User: Here are a GNAT family N-acetyltransferase from Fusobacterium and a nanobody designed against it.

Target: MIRFENILKSTLKEQKEIREWRNDPKVRKFMYNSEIINEEQHLKWIDSLKKSENIDVFFIIYAEQKIGIVSVKKISTKIYNWGIYLNNSLEKGKGIGREIGEKFLKFLFTNYEELEIIEYDVISENLISLNLALGLGMKKYKEEKNLTINNKKMNVTYLKITKQDWRKYEKNKNNS

Starting nanobody: EVQLVESGGGLVQAGGSLRLSCVASGITLGFGLKAWYRQPPGNERDWVATIRGGGTYYADSVKGRFTVSRDNAKNTLYLQMNSLEPEDTATYYCWDDFGGIWGQGTLVTVSS

How does the nanobody sit?

Expert: All structures and binding effects here are computed, not measured. Numbering is sequential along each chain, without an antibody scheme.

The nanobody's Leu33, Trp47, Thr50 and Tyr57 gather around Ile75 on a target strand, and its Arg52 forms salt bridges with target Glu119 and Asp121. In CDR1, Phe31 lies against target Tyr32, Leu147, Val156 and Tyr158. In CDR3, Asp97 pairs with target Lys73, and Gly100 hydrogen-bonds to Ser48 on a target helix. Each step makes substitutions in the running best nanobody and is compared with it.

User: After Phe98→Trp and Gly99→Lys in CDR3, how well does this binder bind?

Expert: Probably far less well, so the starting design stays. Phe98 rests on target Asn33 and Ile37, and Gly99 grazes Trp45 and Ser48, but the variant has no reliable placement. Added bulk may crowd this loop, though either substitution could be responsible.

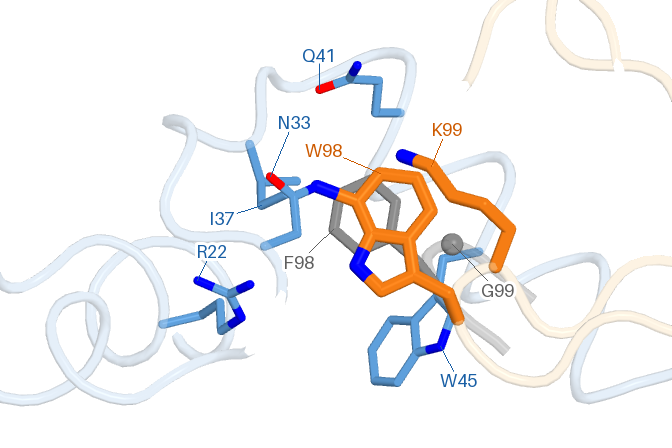
Phe98→Trp and Gly99→Lys near target Asn33, Ile37 and Trp45, with old side chains gray, new ones orange and target residues blue. The close-ups each come from a single predicted structure, whose polar contacts are dashed; the description keeps to bonds found in a majority of the models.

User: Which direction does binding move with Arg52→Lys and Tyr57→Met in CDR2?

Expert: Sharply downward in the prediction, with no convincing pose. Lysine keeps the charge but lacks the branched tip with which arginine engages target Asn81, Glu119, Asp121 and Tyr141. Methionine removes the ring lying on target Ile75 and Ile79. Either loss might matter, and neither substitution is kept.

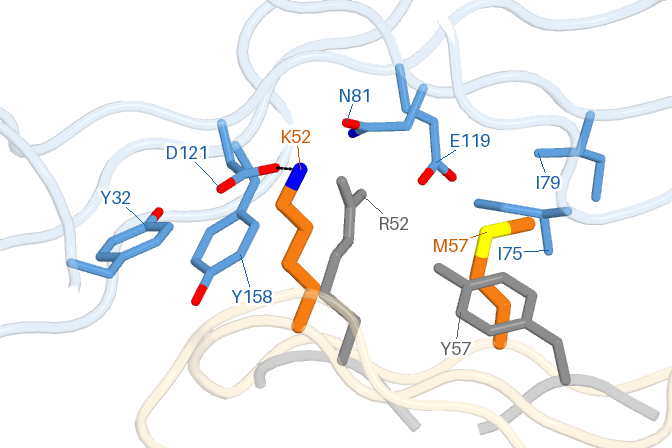
Arg52→Lys and Tyr57→Met with target Ile75, Ile79, Glu119 and Asp121.

User: Do Leu33→Val in CDR1 and Arg52→Trp compromise recognition of the target?

Expert: No, predicted recognition improves, and both enter the running best. Valine keeps leucine's contacts with target Lys73 and Ile75. Tryptophan gives up the salt bridges but lies against target Ile75, Asp121 and Tyr158 and hydrogen-bonds to Glu119. Binder Trp47, Trp95 and Phe98 also gain contacts. A ring may suit this partly hydrophobic site, though the credit can't be divided.

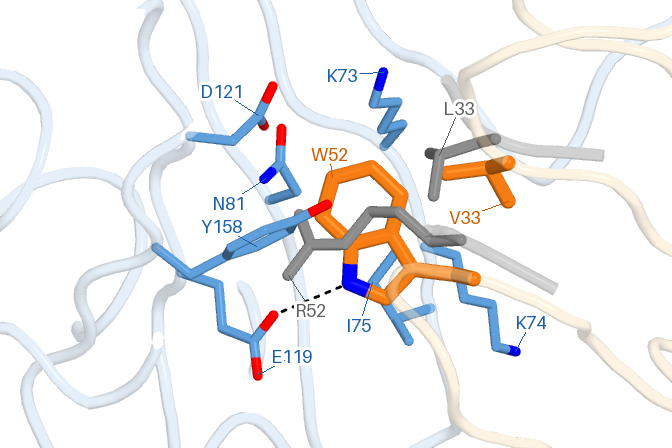
Leu33→Val and Arg52→Trp with target Lys73, Ile75, Glu119, Asp121 and Tyr158.

User: How well does it bind after Leu29→Phe in CDR1 and Gly99→Asn?

Expert: Probably better, and both are carried forward. Position 29 makes no lasting target contact before or after, and Asn99 only brushes target Asn33. However, framework Trp102 now hydrogen-bonds to the backbone of target Ser48 and leans on Lys51, so the benefit may come indirectly from how the loops settle.

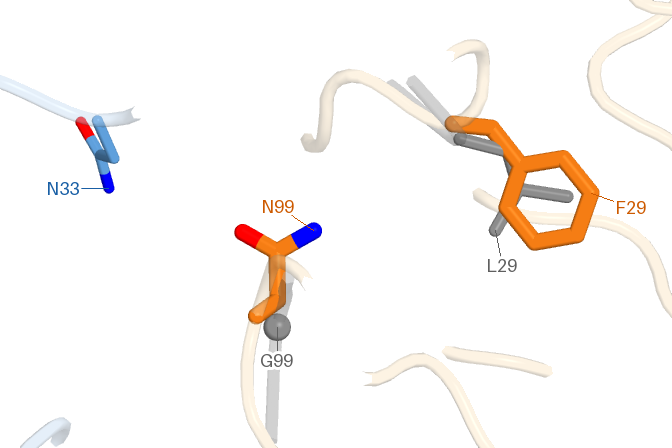
Leu29→Phe and Gly99→Asn, with target Asn33.

User: Which way does binding move with Gly30→Ser and Val33→Leu in CDR1?

Expert: Steeply downward, as modelled, so both are dropped. Leucine touches target Lys73 and Ile75 just as valine does, and serine adds only a glancing contact with target Thr148. The contacts don't explain the drop. The loop may need glycine's flexibility, but that isn't tested alone.

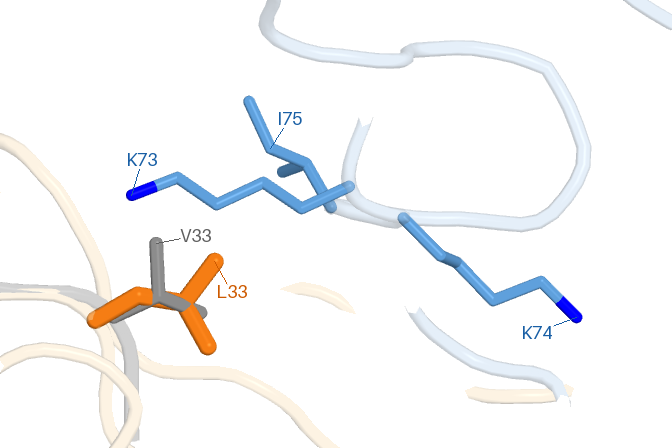
Val33→Leu beside target Lys73, Lys74 and Ile75.

User: Do Thr28→Asn in CDR1 and Trp52→Phe compromise recognition?

Expert: No, predicted recognition is about the same, and the running best stands. Neither residue at 28 engages the target. Phenylalanine loses the contact with target Asp121 but keeps Ile75 and Tyr158, and binder Phe31 now reaches Tyr158 too. A smaller ring seems adequate here.

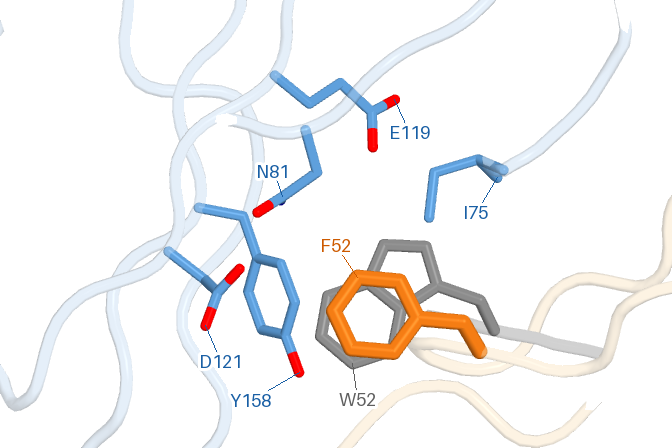
Trp52→Phe with target Ile75, Asp121 and Tyr158.

User: After Asp97→Glu and Asn99→Ala in CDR3, how well does it bind?

Expert: Probably less well, so neither stays. Glutamate preserves the salt bridge to target Lys73, but alanine no longer brushes target Asn33. Binder Phe98 also leaves that asparagine, and Trp102 lets go of target Ser48. The longer acid or the missing amide may shift CDR3.

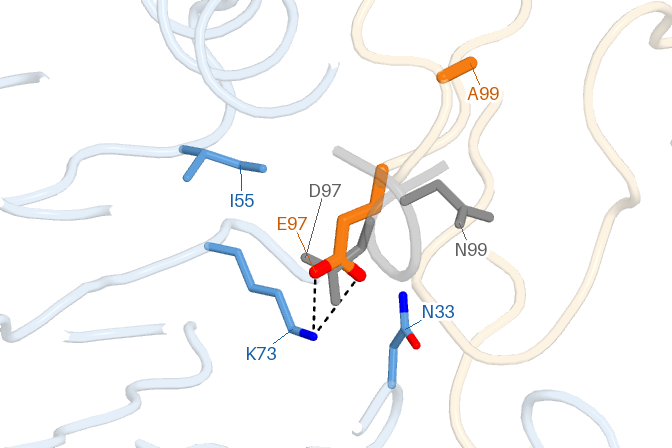
Asp97→Glu and Asn99→Ala with target Asn33, Ile55 and Lys73.

User: Where does binding go with Phe31→Ile in CDR1?

Expert: Nowhere much; the prediction stays about flat, and Phe31 remains. Isoleucine holds on to target Tyr32 and Val156 while losing Leu147 and Ile149. A smaller hydrophobic side chain apparently covers enough of this patch.

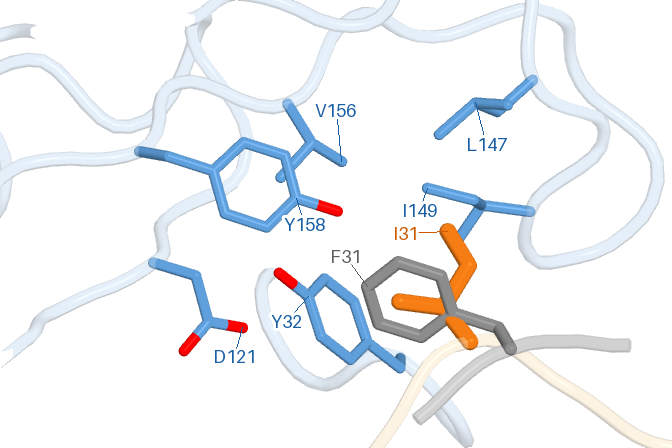
Phe31→Ile with target Tyr32, Leu147, Ile149 and Val156.

User: Does Thr50→Ile in CDR2 compromise recognition?

Expert: Yes, severely in the prediction, and no dependable pose emerges. Threonine both rests against target Ile75 and hydrogen-bonds to its backbone. Isoleucine is similarly branched but larger and has no hydroxyl, so it probably loses that bond and may crowd the strand. Thr50 stays.

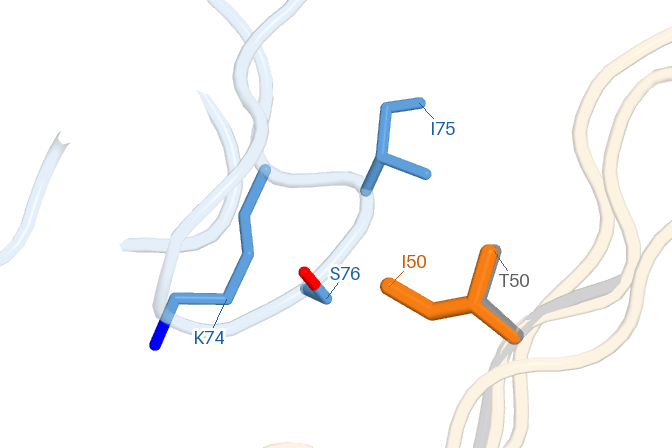
Thr50→Ile laid onto the earlier design's pose, beside target Lys74, Ile75 and Ser76.

User: How well does it bind after Thr50→Pro?

Expert: Probably far less well, again without a settled pose, so Thr50 is retained. Proline also lacks the hydroxyl and could distort the binder's backbone. Both replacements point to the hydrogen bond with target Ile75 as an anchor.

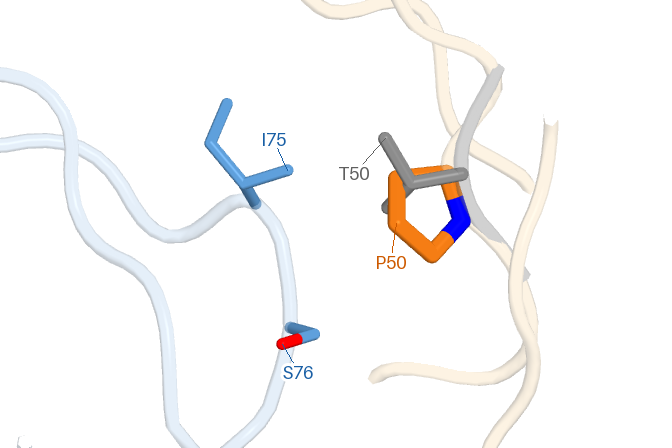
Thr50→Pro laid onto the earlier design's pose, beside target Ile75 and Ser76.

User: Which direction does binding take with Thr28→Val and Asp97→Gly?

Expert: Far downward, by prediction, with no trustworthy placement, and both are discarded. Thr28 has no stable target contact, whereas Asp97 lies against target Lys73 and complements its charge. Glycine removes that side chain and may loosen CDR3, making it the likelier cause, though it isn't isolated.

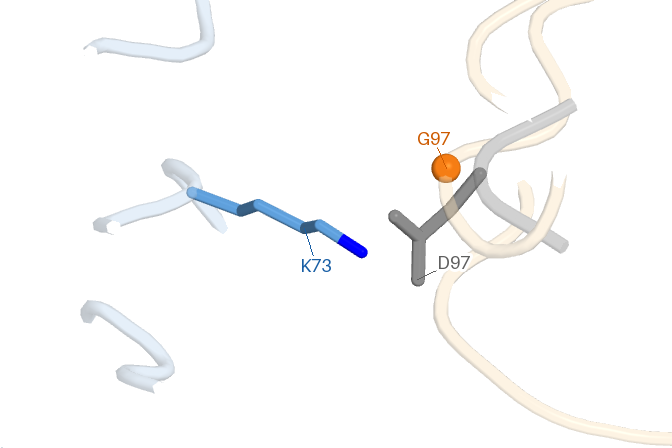
Asp97→Gly beside target Lys73.

User: Do Val33→Phe and Trp52→Tyr compromise recognition?

Expert: No, modelled recognition is essentially unaffected, and the running best is unchanged. Phe33 meets target Lys73 and Ile75, as valine does. Tyr52 keeps target Ile75 and Tyr158, touches Glu119 and adds hydrogen bonds to Asn81 and Asp121. Those bonds bring no net gain in this pairing.

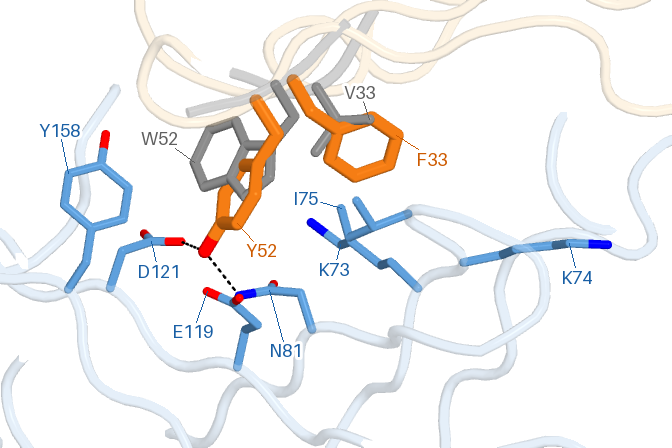
Val33→Phe and Trp52→Tyr with target Lys73, Ile75, Asn81, Asp121 and Tyr158.

User: After Val33→Ala, how well does it bind?

Expert: Probably far less well, so Val33 stays. The variant can't be placed with confidence. Valine, leucine and phenylalanine all reach target Lys73 and Ile75, and alanine's lone methyl is presumably too small to fill that space.

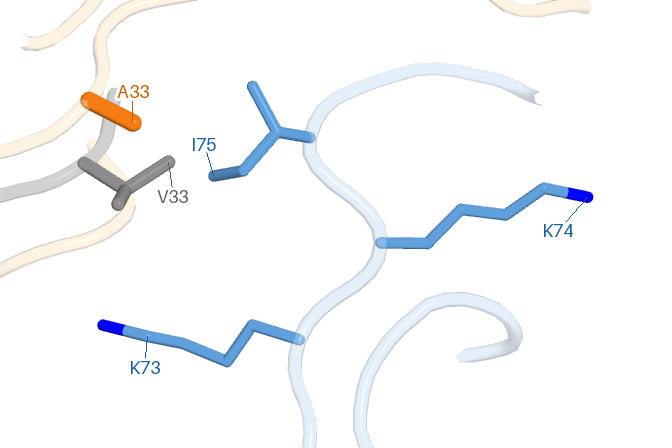
Val33→Ala beside target Lys73, Lys74 and Ile75.

User: Which way does binding move with Trp52→Phe and Phe98→Ser?

Expert: Strongly downward in the prediction, and neither is adopted. Phe52 keeps tryptophan's contacts with target Ile75, Asp121 and Tyr158. Ser98 merely skims target Asn33, where phenylalanine covers Tyr32, Asn33 and Ile149. Since Phe52 is tolerated in an earlier step, losing the ring at 98 is the likelier cause.

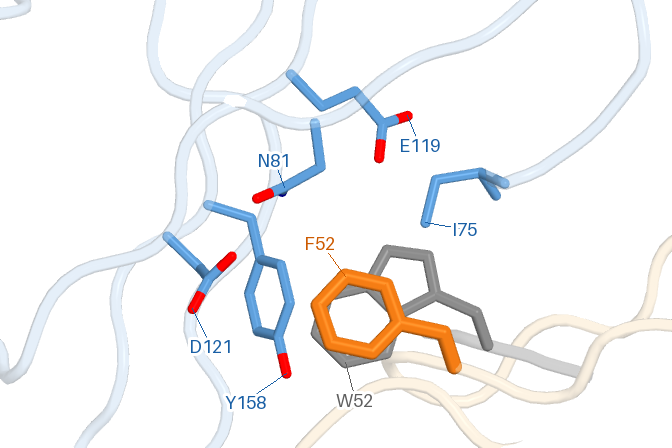
Trp52→Phe with target Ile75, Glu119, Asp121 and Tyr158.

User: Does Trp52→Tyr alone compromise recognition?

Expert: No, predicted recognition improves, and Tyr52 joins the running best. Its ring keeps tryptophan's contacts with target Ile75 and Tyr158, while it adds hydrogen bonds to Asn81 and Asp121. Binder Phe31 also gains target Asp121 and Tyr158. A ring tipped with a hydroxyl seems to satisfy both the hydrophobic and polar sides of this site. In hindsight, Phe33 probably offsets this benefit in the earlier pairing.

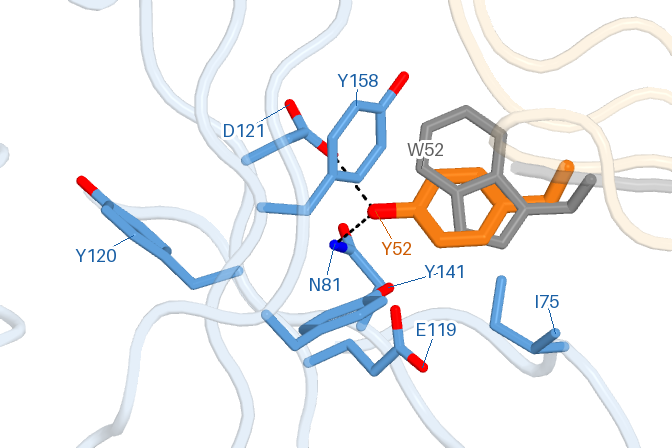
Trp52→Tyr with target Ile75, Asn81, Asp121 and Tyr158.

User: How well does it bind after Gly100→Pro in CDR3?

Expert: Probably less well, so Gly100 remains. Proline touches target Ser48 and Ile55 but, having no backbone NH, gives up glycine's hydrogen bond to Ser48. Binder Tyr37 and Trp102 gain hydrogen bonds, yet Phe31 loses target Asp121, Val156 and Tyr158. This suggests the nanobody shifts at CDR1's expense.

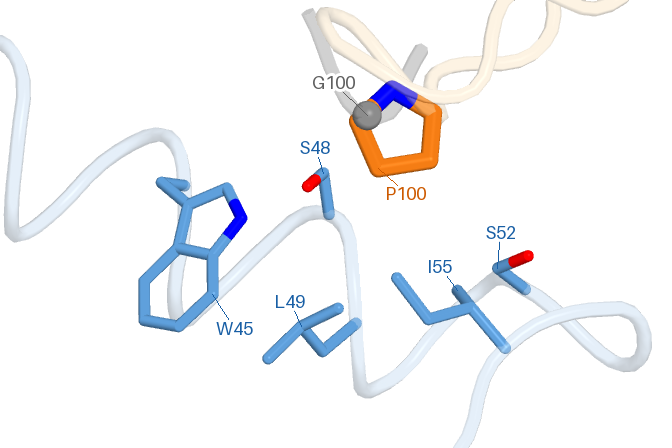
Gly100→Pro with the old binder laid onto the new pose, near target Ser48, Ser52 and Ile55.

User: Where does binding go with Asp97→Ser and Phe98→Ser?

Expert: Downward, as computed, and neither is kept. Ser97 still touches target Lys73 but cannot form the salt bridge, and Ser98 leaves target Tyr32 and Asn33. Binder Val33 also loses target Ile75. A new hydrogen bond from binder Asn99 to target Asn33 apparently doesn't compensate.

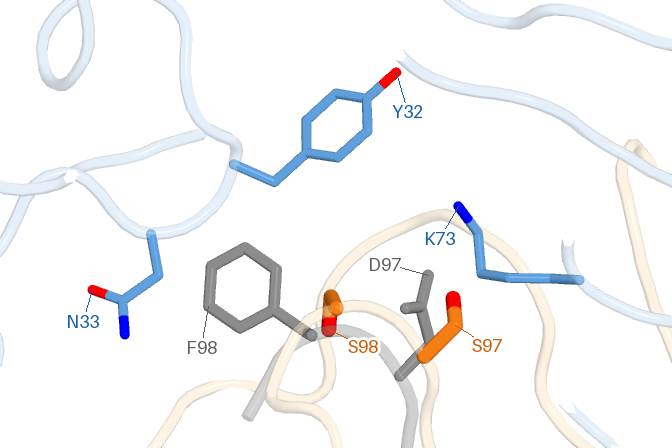
Asp97→Ser and Phe98→Ser with target Tyr32, Asn33 and Lys73.

User: Which design comes out best overall?

Expert: The one carrying Leu29→Phe, Leu33→Val, Arg52→Tyr and Gly99→Asn. It is predicted to bind far better than the start, with a confidently modelled interface.

Final nanobody: EVQLVESGGGLVQAGGSLRLSCVASGITFGFGVKAWYRQPPGNERDWVATIYGGGTYYADSVKGRFTVSRDNAKNTLYLQMNSLEPEDTATYYCWDDFNGIWGQGTLVTVSS

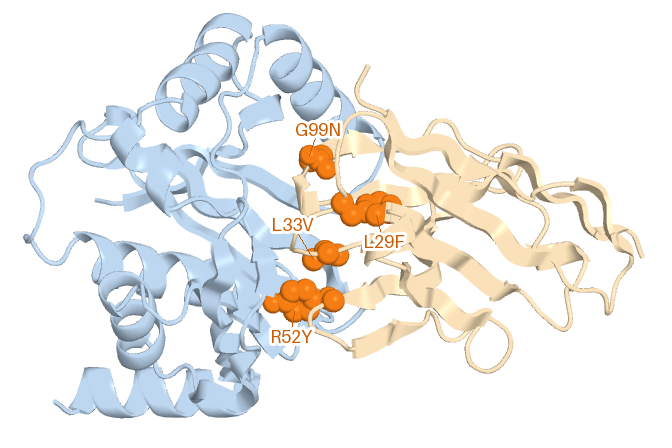
The final complex, with the target pale blue, the binder pale orange and side chains that differ from the start as orange spheres.

User: What does this target want from a binder?

Expert: The predictions favor a close fit around target Ile75: threonine at binder position 50 to hydrogen-bond to its backbone, and a hydrophobic residue larger than alanine at 33, preferably valine. At 52 they favor a ring, especially tyrosine, which reaches target Asn81 and Asp121 without needing a positive charge. Binder position 31 takes either phenylalanine or isoleucine against target Tyr32 and Val156.

In CDR3, they favor Asp97 opposite target Lys73, Phe98 against target Tyr32 and Asn33, and Gly100 bonding to target Ser48, with framework Trp102 alongside. Support for Asp97 and Phe98, as for Phe29, Tyr57 and Asn99, comes only from paired substitutions.

The clearest things to avoid are isoleucine or proline at 50, alanine at 33 and proline at 100. Stripping away the acid at 97 or the ring at 98 also looks costly in the predictions.